# Designing a minibinder against a ferric uptake regulator

A tyrosine sits on a loop of the target, just before a β-strand whose edge is available for pairing. The target is the ferric uptake regulation protein from Bacteroidales, and the binder is a 65-residue miniprotein. All structures and binding effects here are inferred by computation, not observed.

Target sequence: MNTEQILAHLARHNVKSTANRILIAEAISKHNGPVSMKELETKLQTIDKSSIFRTLTLFSNQHVVHQMEDGNDIVRYELCMSNDDETDSDMHAHFYCEQCQRTTCLHEVDIPKVSLPTGYRLSSVNFMLKGVCPECAVKQKR

Starting binder: NEDYDAYLFLTIKKNGRIMKVAIKFRGGKWYILMVNEDGVKQSEPFDSLEEAVKEAFKLLEEKLQ

Predicted complex (target, then binder):
Amino acid sequence: MNTEQILAHLARHNVKSTANRILIAEAISKHNGPVSMKELETKLQTIDKSSIFRTLTLFSNQHVVHQMEDGNDIVRYELCMSNDDETDSDMHAHFYCEQCQRTTCLHEVDIPKVSLPTGYRLSSVNFMLKGVCPECAVKQKR
Amino acid sequence: NEDYDAYLFLTIKKNGRIMKVAIKFRGGKWYILMVNEDGVKQSEPFDSLEEAVKEAFKLLEEKLQ
């Protein structure tokens, strides 16, 4: 994404554009696949670790990004690409392919029901399945 | 016996505070994931999602004792 698209994405998700937020969102958007906290630290040496983490927390809360775990106990981030169909639909299942590193919406997979204690309100749910997609599985078998 | 992981990321509100819970499913067991700037730590296994979720909320609300 270019800078103008990043500004629009942040604004759409009610996140004020600061220099650090733009730089972090830009680095996420230009990374090939989901990016880790460590990779962001390496790319953004002028921004300290705590500031990156706080921004990613804000981005996650405002649906600028969604989080995933890559099987090595590393949390990764990818821009939540908004179009009209996905603005408020972060409450759905996703599939992450370990081979090609693509994330896909699984529209027909039910999200597990979660019971909350009194006083809590569920803001969003992201259910992520991880494995090898059919396309990659076929290529491995030849 | 095909291995796959599933993850449940919850964002919840209480009294204007935003909190996050991450839960992993693998091998028929559920785990709480504690995410911070240094990485991910995993809890003991739970037999059900309900049990893992209840414990995660206890950890979030833990009064300083």
């Amino acid at each position: 994404m270019n800078t103008e698209q990043i500004l629009a994405h942040l604004a759409r998700h009610n996140v004020k554009s600061t220099a650090n937020r733009i730089l972090i969102a830009e680095a996420i958007s230009k990374h090939n696949g989901p990016v880790s906290m460590k990779e962001l630290e390496t790319k953004l040496q002028t921004i300290d670790k705590s500031s990156i983490f706080r921004t990613l927390t804000l981005f996650s809360n405002q649906h600028v990004v969604h989080q995933m775990e890559d099987g090595n106990d590393i949390v990764r981030y990818e821009l939540c690409m908004s179009n009209d169909d996905e603005t408020d639909s972060d409450m759905h299942a996703h599939f992450y392919c370990e081979q090609c590193q693509r994330t896909t919406c699984l529209h027909e997979v039910d999200i597990p029901k979660v019971s909350l204690p009194t006083g809590y309100r569920l803001s969003s749910v992201n259910f992520m399945l991880k494995g090898v997609c059919p396309e990659c599985a076929v290529k491995q078998k030849r | 016996n095909e291995d796959y992981d599933a993850y449940l990321f919850l964002t919840i509100k209480k009294n204007g505070r935003i909190m996050k819970v991450a839960i992993k499913f693998r091998g028929g067991k559920w785990y709480i994931l504690m995410v911070n700037e240094d990485g991910v730590k995993q809890s003991e296994p739970f037999d059900s999602l309900e049990e893992a979720v209840k414990e995660a909320f206890k950890l979030l609300e833990e009064k300083l004792q």

That tyrosine is target Y120, and the binder's helix rests against it. The binder's first strand pairs with target residues R121 to K130, while its remaining strands reach toward the surface from K49 to V75. Mutated positions always belong to the binder, and the residues they contact belong to the target.

## Q42→K

Q42, on the fourth strand, has no steady target contact. Against the starting design, this mutant ties on predicted affinity. The lysine finds no steady partner either, which probably explains the tie.

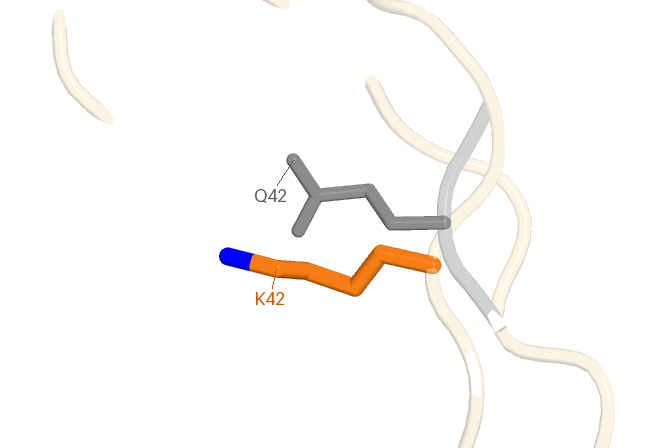
Q42→K, with no target residue near enough to draw; close-ups show old side chains in gray, new ones in orange and target residues in blue. In every panel, a dashed line is a polar contact in that particular model; the text counts only contacts that most of the models share.

## Y4→L + K20→E + V35→N + V53→M

Y4 rests on target L129, K20 on S60, V35 on V75 and V53 on V114. Swapped into the starting design, these mutations leave modelled binding about the same. The replacements at most graze the target, and binder D38 loses its salt bridge to K49, so these contacts seem dispensable here.

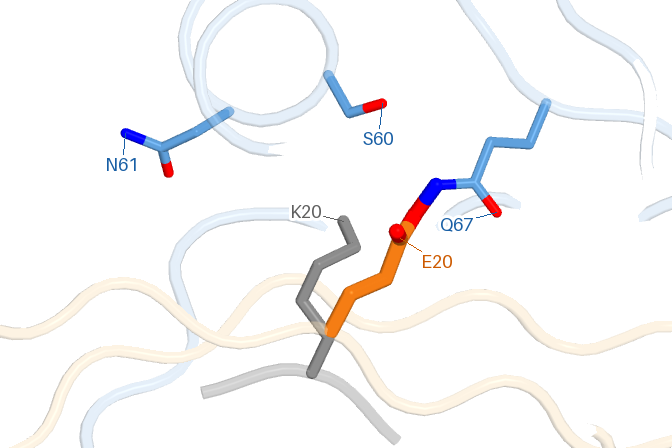
K20→E beside target S60, N61 and Q67.

## L8→Y + F9→E + I12→D + E37→I

L8 contacts target V125 and F127, F9 meets Q67, M68 and N126, and I12 meets Y120. E37 lies against K49 and F53 and hydrogen-bonds to S50. With these mutations, predicted binding is severely compromised, and no reliable bound structure emerges. Putting charges in place of hydrophobic side chains on the pairing strand is a plausible cause, though no mutation is isolated.

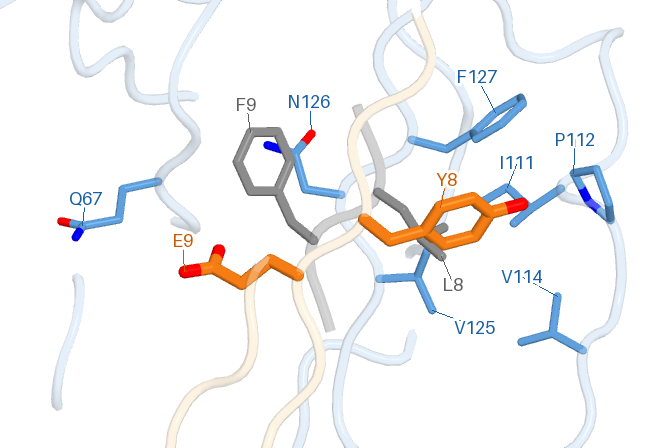
L8→Y + F9→E near target Q67, V125, N126 and F127.

## M19→Y + K20→G + V35→L

M19 touches target Y120, K20 touches S60 and V35 touches V75. Once these mutations are made, the computed interaction is roughly preserved. The new residues only brush the target, while binder L60 settles against Y120, perhaps standing in for M19.

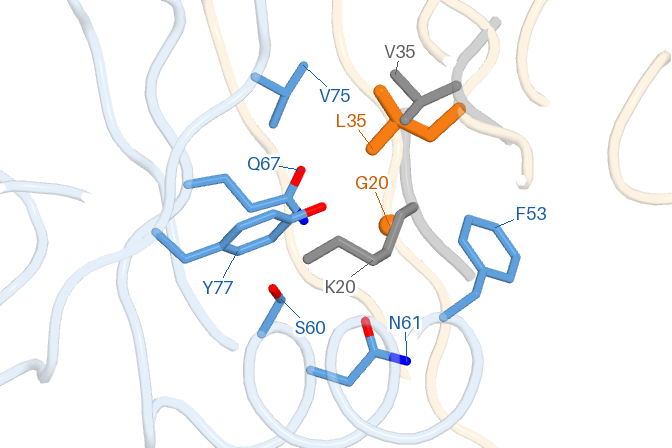
V35→L + K20→G near target F53, N61, Q67 and Y77.

## D5→E + I18→E + K20→M

D5 lies against target K130 and shares a backbone hydrogen bond with it, I18 contacts N61, and K20 contacts S60. Against the starting design, the mutant is about level on predicted affinity. E5 keeps the backbone bond, while E18 and M20 make little or no contact. Binder Y7 lets go of target E69, a loss that new packing by L49 and L60 may offset.

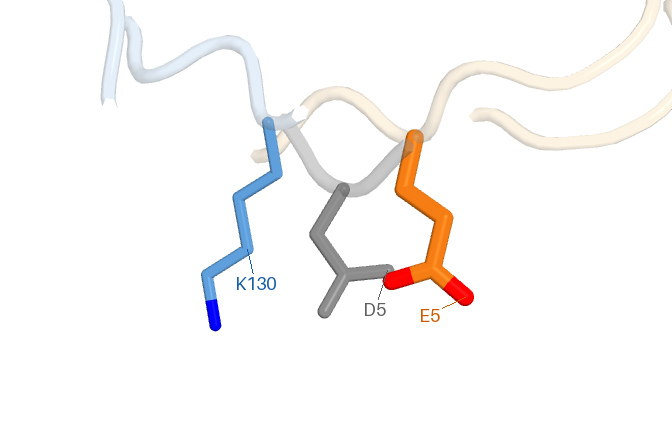
D5→E beside target K130.

## L8→Q + L10→S + K13→S

L8 and L10 cover a hydrophobic patch formed by target V114, L122, V125 and F127, and K13 pairs with the R121 backbone. This set greatly impairs modelled binding, leaving no dependable placement on the target. Small or polar side chains probably cover the patch poorly, although K13→S may contribute too.

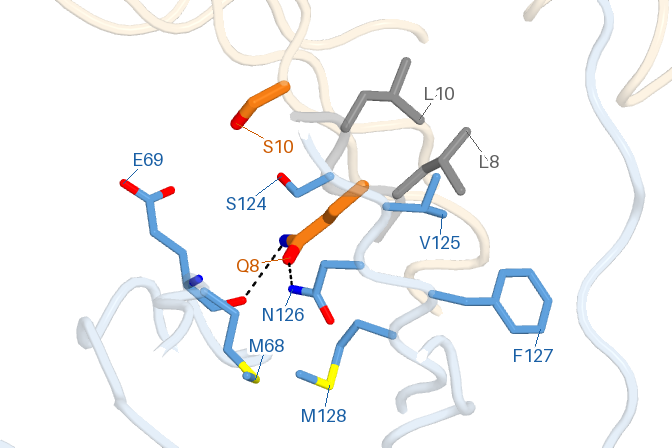
L8→Q + L10→S along target S124 to M128.

## I18→T + L49→Y + V53→F

I18 contacts target N61. On the helix, L49 skims P112 to V114, and V53 rests on V114. With these mutations, binding is expected to be essentially untouched. F53 of the binder still meets V114, while T18 and Y49 make only glancing contact. The extra aromatic bulk apparently finds little more to cover.

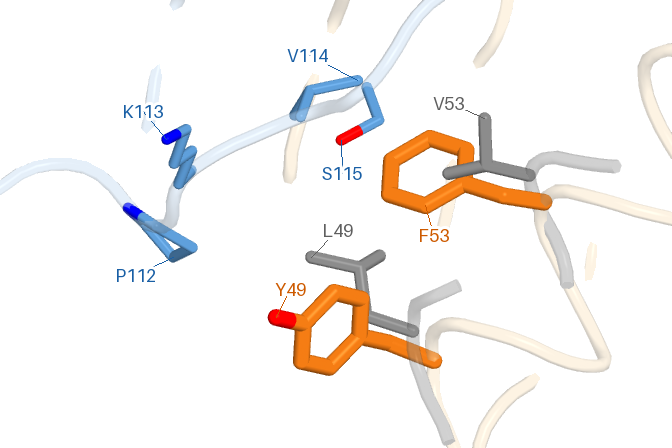
L49→Y + V53→F beside target P112 to S115.

## L10→F + K13→Y + D38→P

L10 contacts target V114, L122 and V125, K13 pairs with R121, and D38 forms a salt bridge with K49. Once these are replaced, the predicted interaction stays about as strong. F10 still covers V114 and V125, and Y13 keeps the backbone bond while leaning on R121 and S123. Position 10 thus seems to accept a larger hydrophobe, and the lost salt bridge again looks optional. The starting design remains the best design so far.

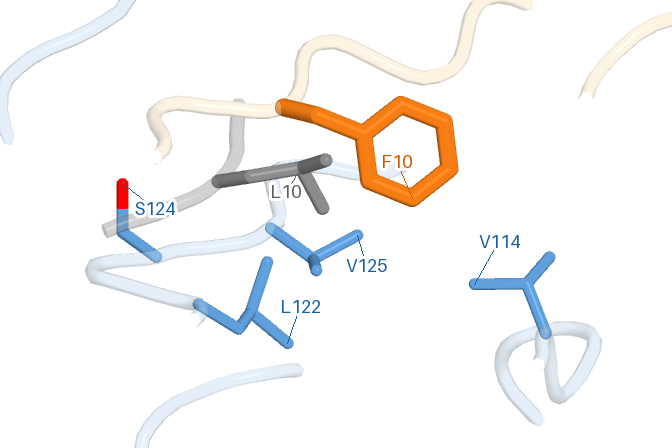
L10→F among target V114, L122, S124 and V125.

## D5→P + Y7→T + K20→Q

D5 contacts target K130, and K20 contacts S60. Y7 hydrogen-bonds to E69 and lies across M128 and K130. Against the starting design, this mutant wins on predicted affinity by a large margin, and all three mutations are carried forward.

P5 and T7 keep the backbone bonds to K130 and M128, and Q20 hydrogen-bonds to Q67. Binder Y4 now reaches target F95, and F9 reaches V75. Proline restricts the backbone and threonine favors strands, so the pair may preorganize the binding edge, but the credit belongs to the set.

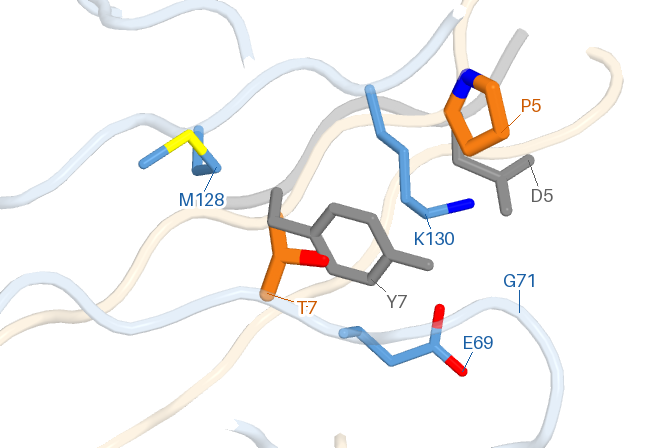
Y7→T + D5→P near target E69, G71, M128 and K130.

## T11→V + K13→E + Q42→K + L60→V

T11 touches target N61 and hydrogen-bonds to S124, and K13 pairs with R121 and touches S123. Q42 grazes D73, and L60 grazes Y120. Swapped into the best design so far, these mutations boost predicted binding, and all four are kept.

E13 forms a salt bridge with R121, as K42 does with D73. V11 keeps the strand pairing and contacts N61 and S123, while V60 sits against Y120. Matching charges are a likely contributor, though Q42→K alone made no clear difference in the starting design.

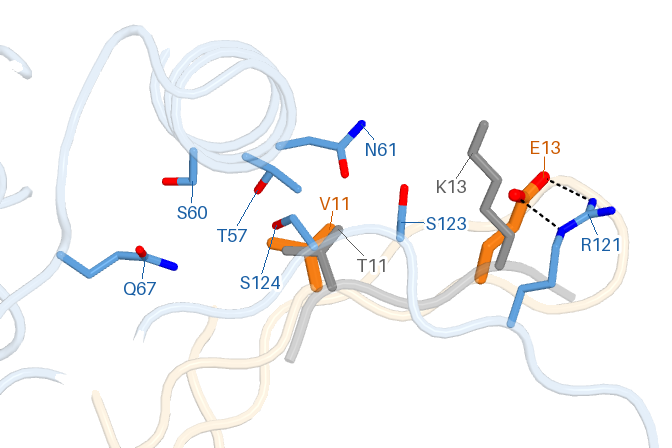
T11→V + K13→E near target N61, R121, S123 and S124.

## F9→M + V11→M + E13→Q + I18→L

F9 now spans target Q67, M68, E69, V75 and M128. V11 touches N61 and S123, E13 has its salt bridge to R121, and I18 meets T57 and N61. With these mutations, modelled binding is weaker. M9 packs only against Q67, and neutral Q13 gives up the salt bridge. Those losses probably outweigh the wider reach of M11, while L18 keeps the old contacts.

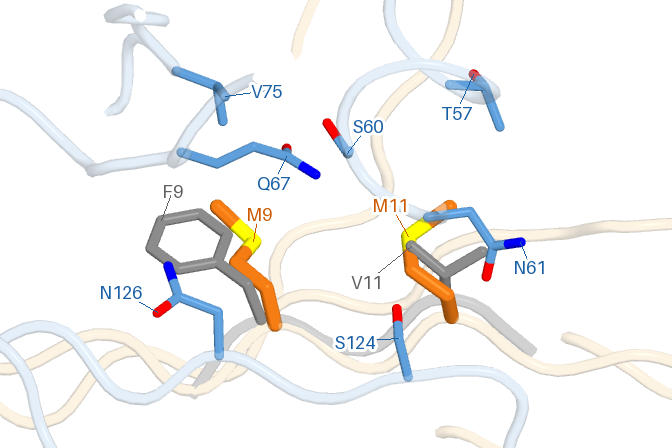
V11→M + F9→M near target T57, S60, N61, Q67 and V75.

## A6→I + K24→I + F57→S

A6 touches target F127 and L129, K24 forms salt bridges with E69 and D73, and F57 covers L116, P117 and Y120. Once these mutations are made, the predicted interaction is badly undermined. I6 retains only F127, I24 cannot form salt bridges, and S57 trades much of the ring's packing for a backbone hydrogen bond with Y120. Binder P5 also loses its bond to K130. Any of these changes could drive the decline.

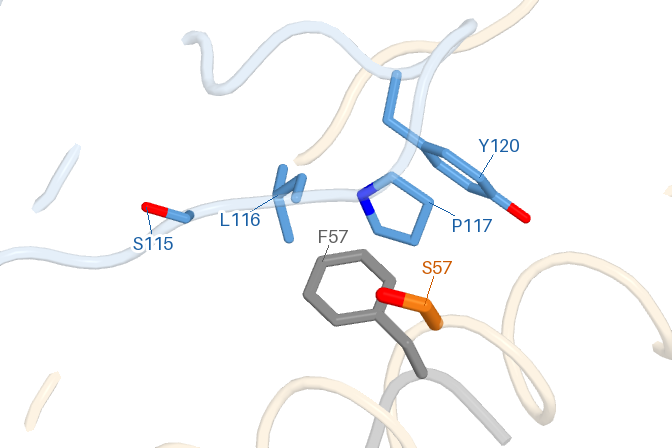
F57→S beside target S115, L116, P117 and Y120.

## T7→V + E13→W + V60→M

T7 pairs with the backbone of target M128, E13 forms its salt bridge with R121, and V60 contacts Y120. Against the best design so far, the mutant loses on computed affinity. The backbone bonds survive, V7 touches E69, and M60 still meets Y120. W13 lies against R121 without complementing its charge, which may explain the loss, as the earlier E13→Q mutant also suggests.

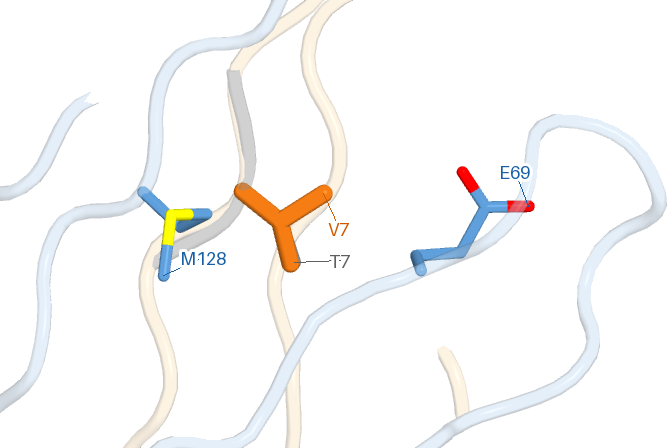
T7→V near target E69 and M128.

## Y4→M

Y4, in the loop before the first strand, rests on target F95. Swapped into the best design so far, this mutation improves predicted binding and is kept. M4 contacts both F95 and L129, and as the only change it earns the credit. A flexible hydrophobic chain probably fits this corner better than a rigid ring. Leucine only grazed the area earlier, though in another background.

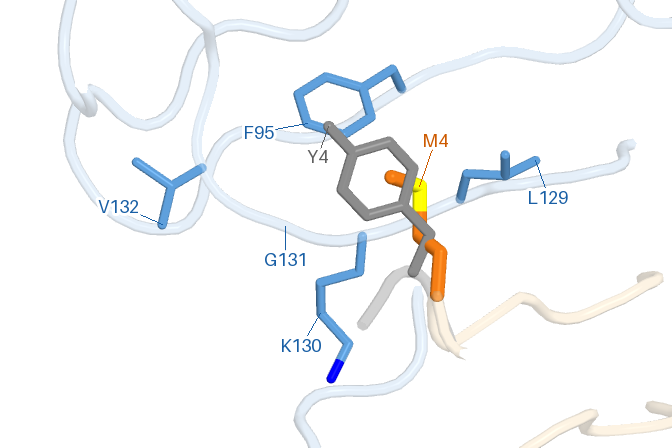
Y4→M near target F95, L129 and K130.

## F9→V + L10→V + L33→E

F9 spreads over target Q67 to E69, V75 and M128, L10 contacts L122 and V125, and L33 skims E69 and D73. With these mutations, binding is expected to suffer heavily, and no trustworthy complex is obtained. The valines may be too short to fill their sites, and E33 would bring negative charge near two target acids.

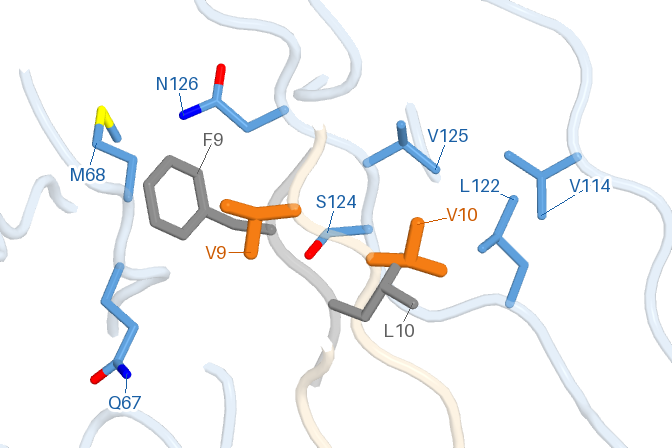
F9→V + L10→V near target Q67, M68, L122 and V125.

## M4→Q + F9→A + E61→M

M4 contacts target F95 and L129, F9 covers its broad patch around Q67, and E61 hydrogen-bonds to Y120. Once these are replaced, the modelled interaction is much weaker. Q4 exchanges hydrophobic packing for a bond to the K130 backbone, A9 packs only against Q67, and M61 touches Y120 without the hydrogen bond. Lost hydrophobic coverage is a likely cause.

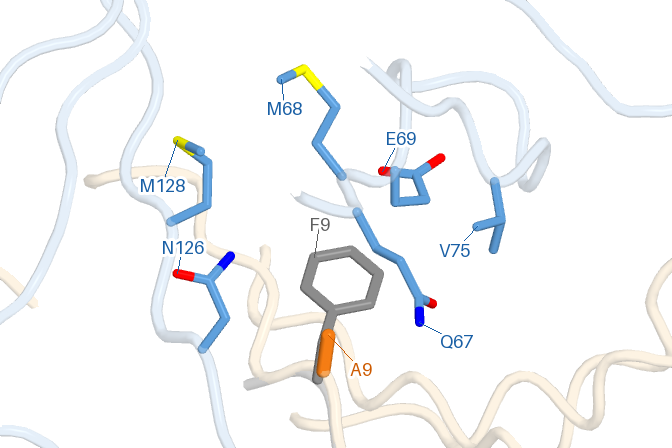
F9→A near target Q67, M68, E69, V75 and M128.

## What this target wants from a binder

The best design overall carries Y4→M + D5→P + Y7→T + T11→V + K13→E + K20→Q + Q42→K + L60→V. Its predicted binding is far better than the starting design's, and its interface is modelled with confidence.

Final binder: NEDMPATLFLVIEKNGRIMQVAIKFRGGKWYILMVNEDGVKKSEPFDSLEEAVKEAFKLVEEKLQ

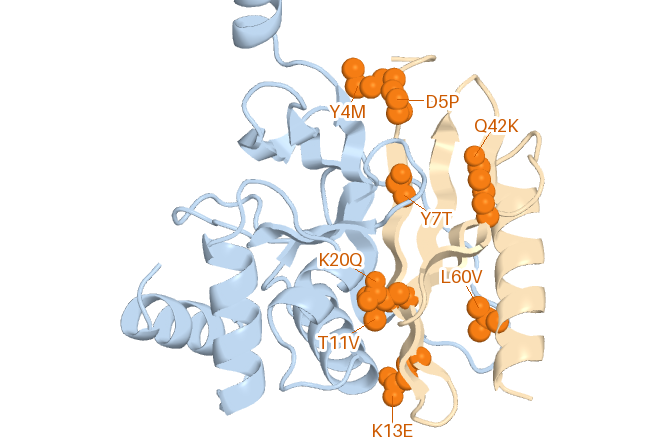
The whole final complex, with the target in pale blue, the binder in pale orange and side chains that differ from the start as orange spheres.

The predictions favor a binder strand, positions 5 to 13, paired with target R121 to K130, with proline and threonine suiting positions 5 and 7. They favor leucine at 8 and leucine or phenylalanine at 10, over the patch around V125. Phenylalanine is preferred at 9, where every mutant that replaces it fares worse, and methionine at 4 fits against F95 and L129.

Around target Y120, the favored design has I12, F57 and V60 for packing and E61 for a hydrogen bond. Its charges are complementary, with binder E13 facing R121, K24 facing E69 and D73, and K42 facing D73. Binder positions 35, 38, 49 and 53 appear more tolerant.

The predictions argue against shrinking the hydrophobic anchors or making them polar, removing the charges at 13 and 24, and placing an acid near target E69 and D73. Most of these preferences rest on grouped mutations, so they are firmer as a pattern than position by position.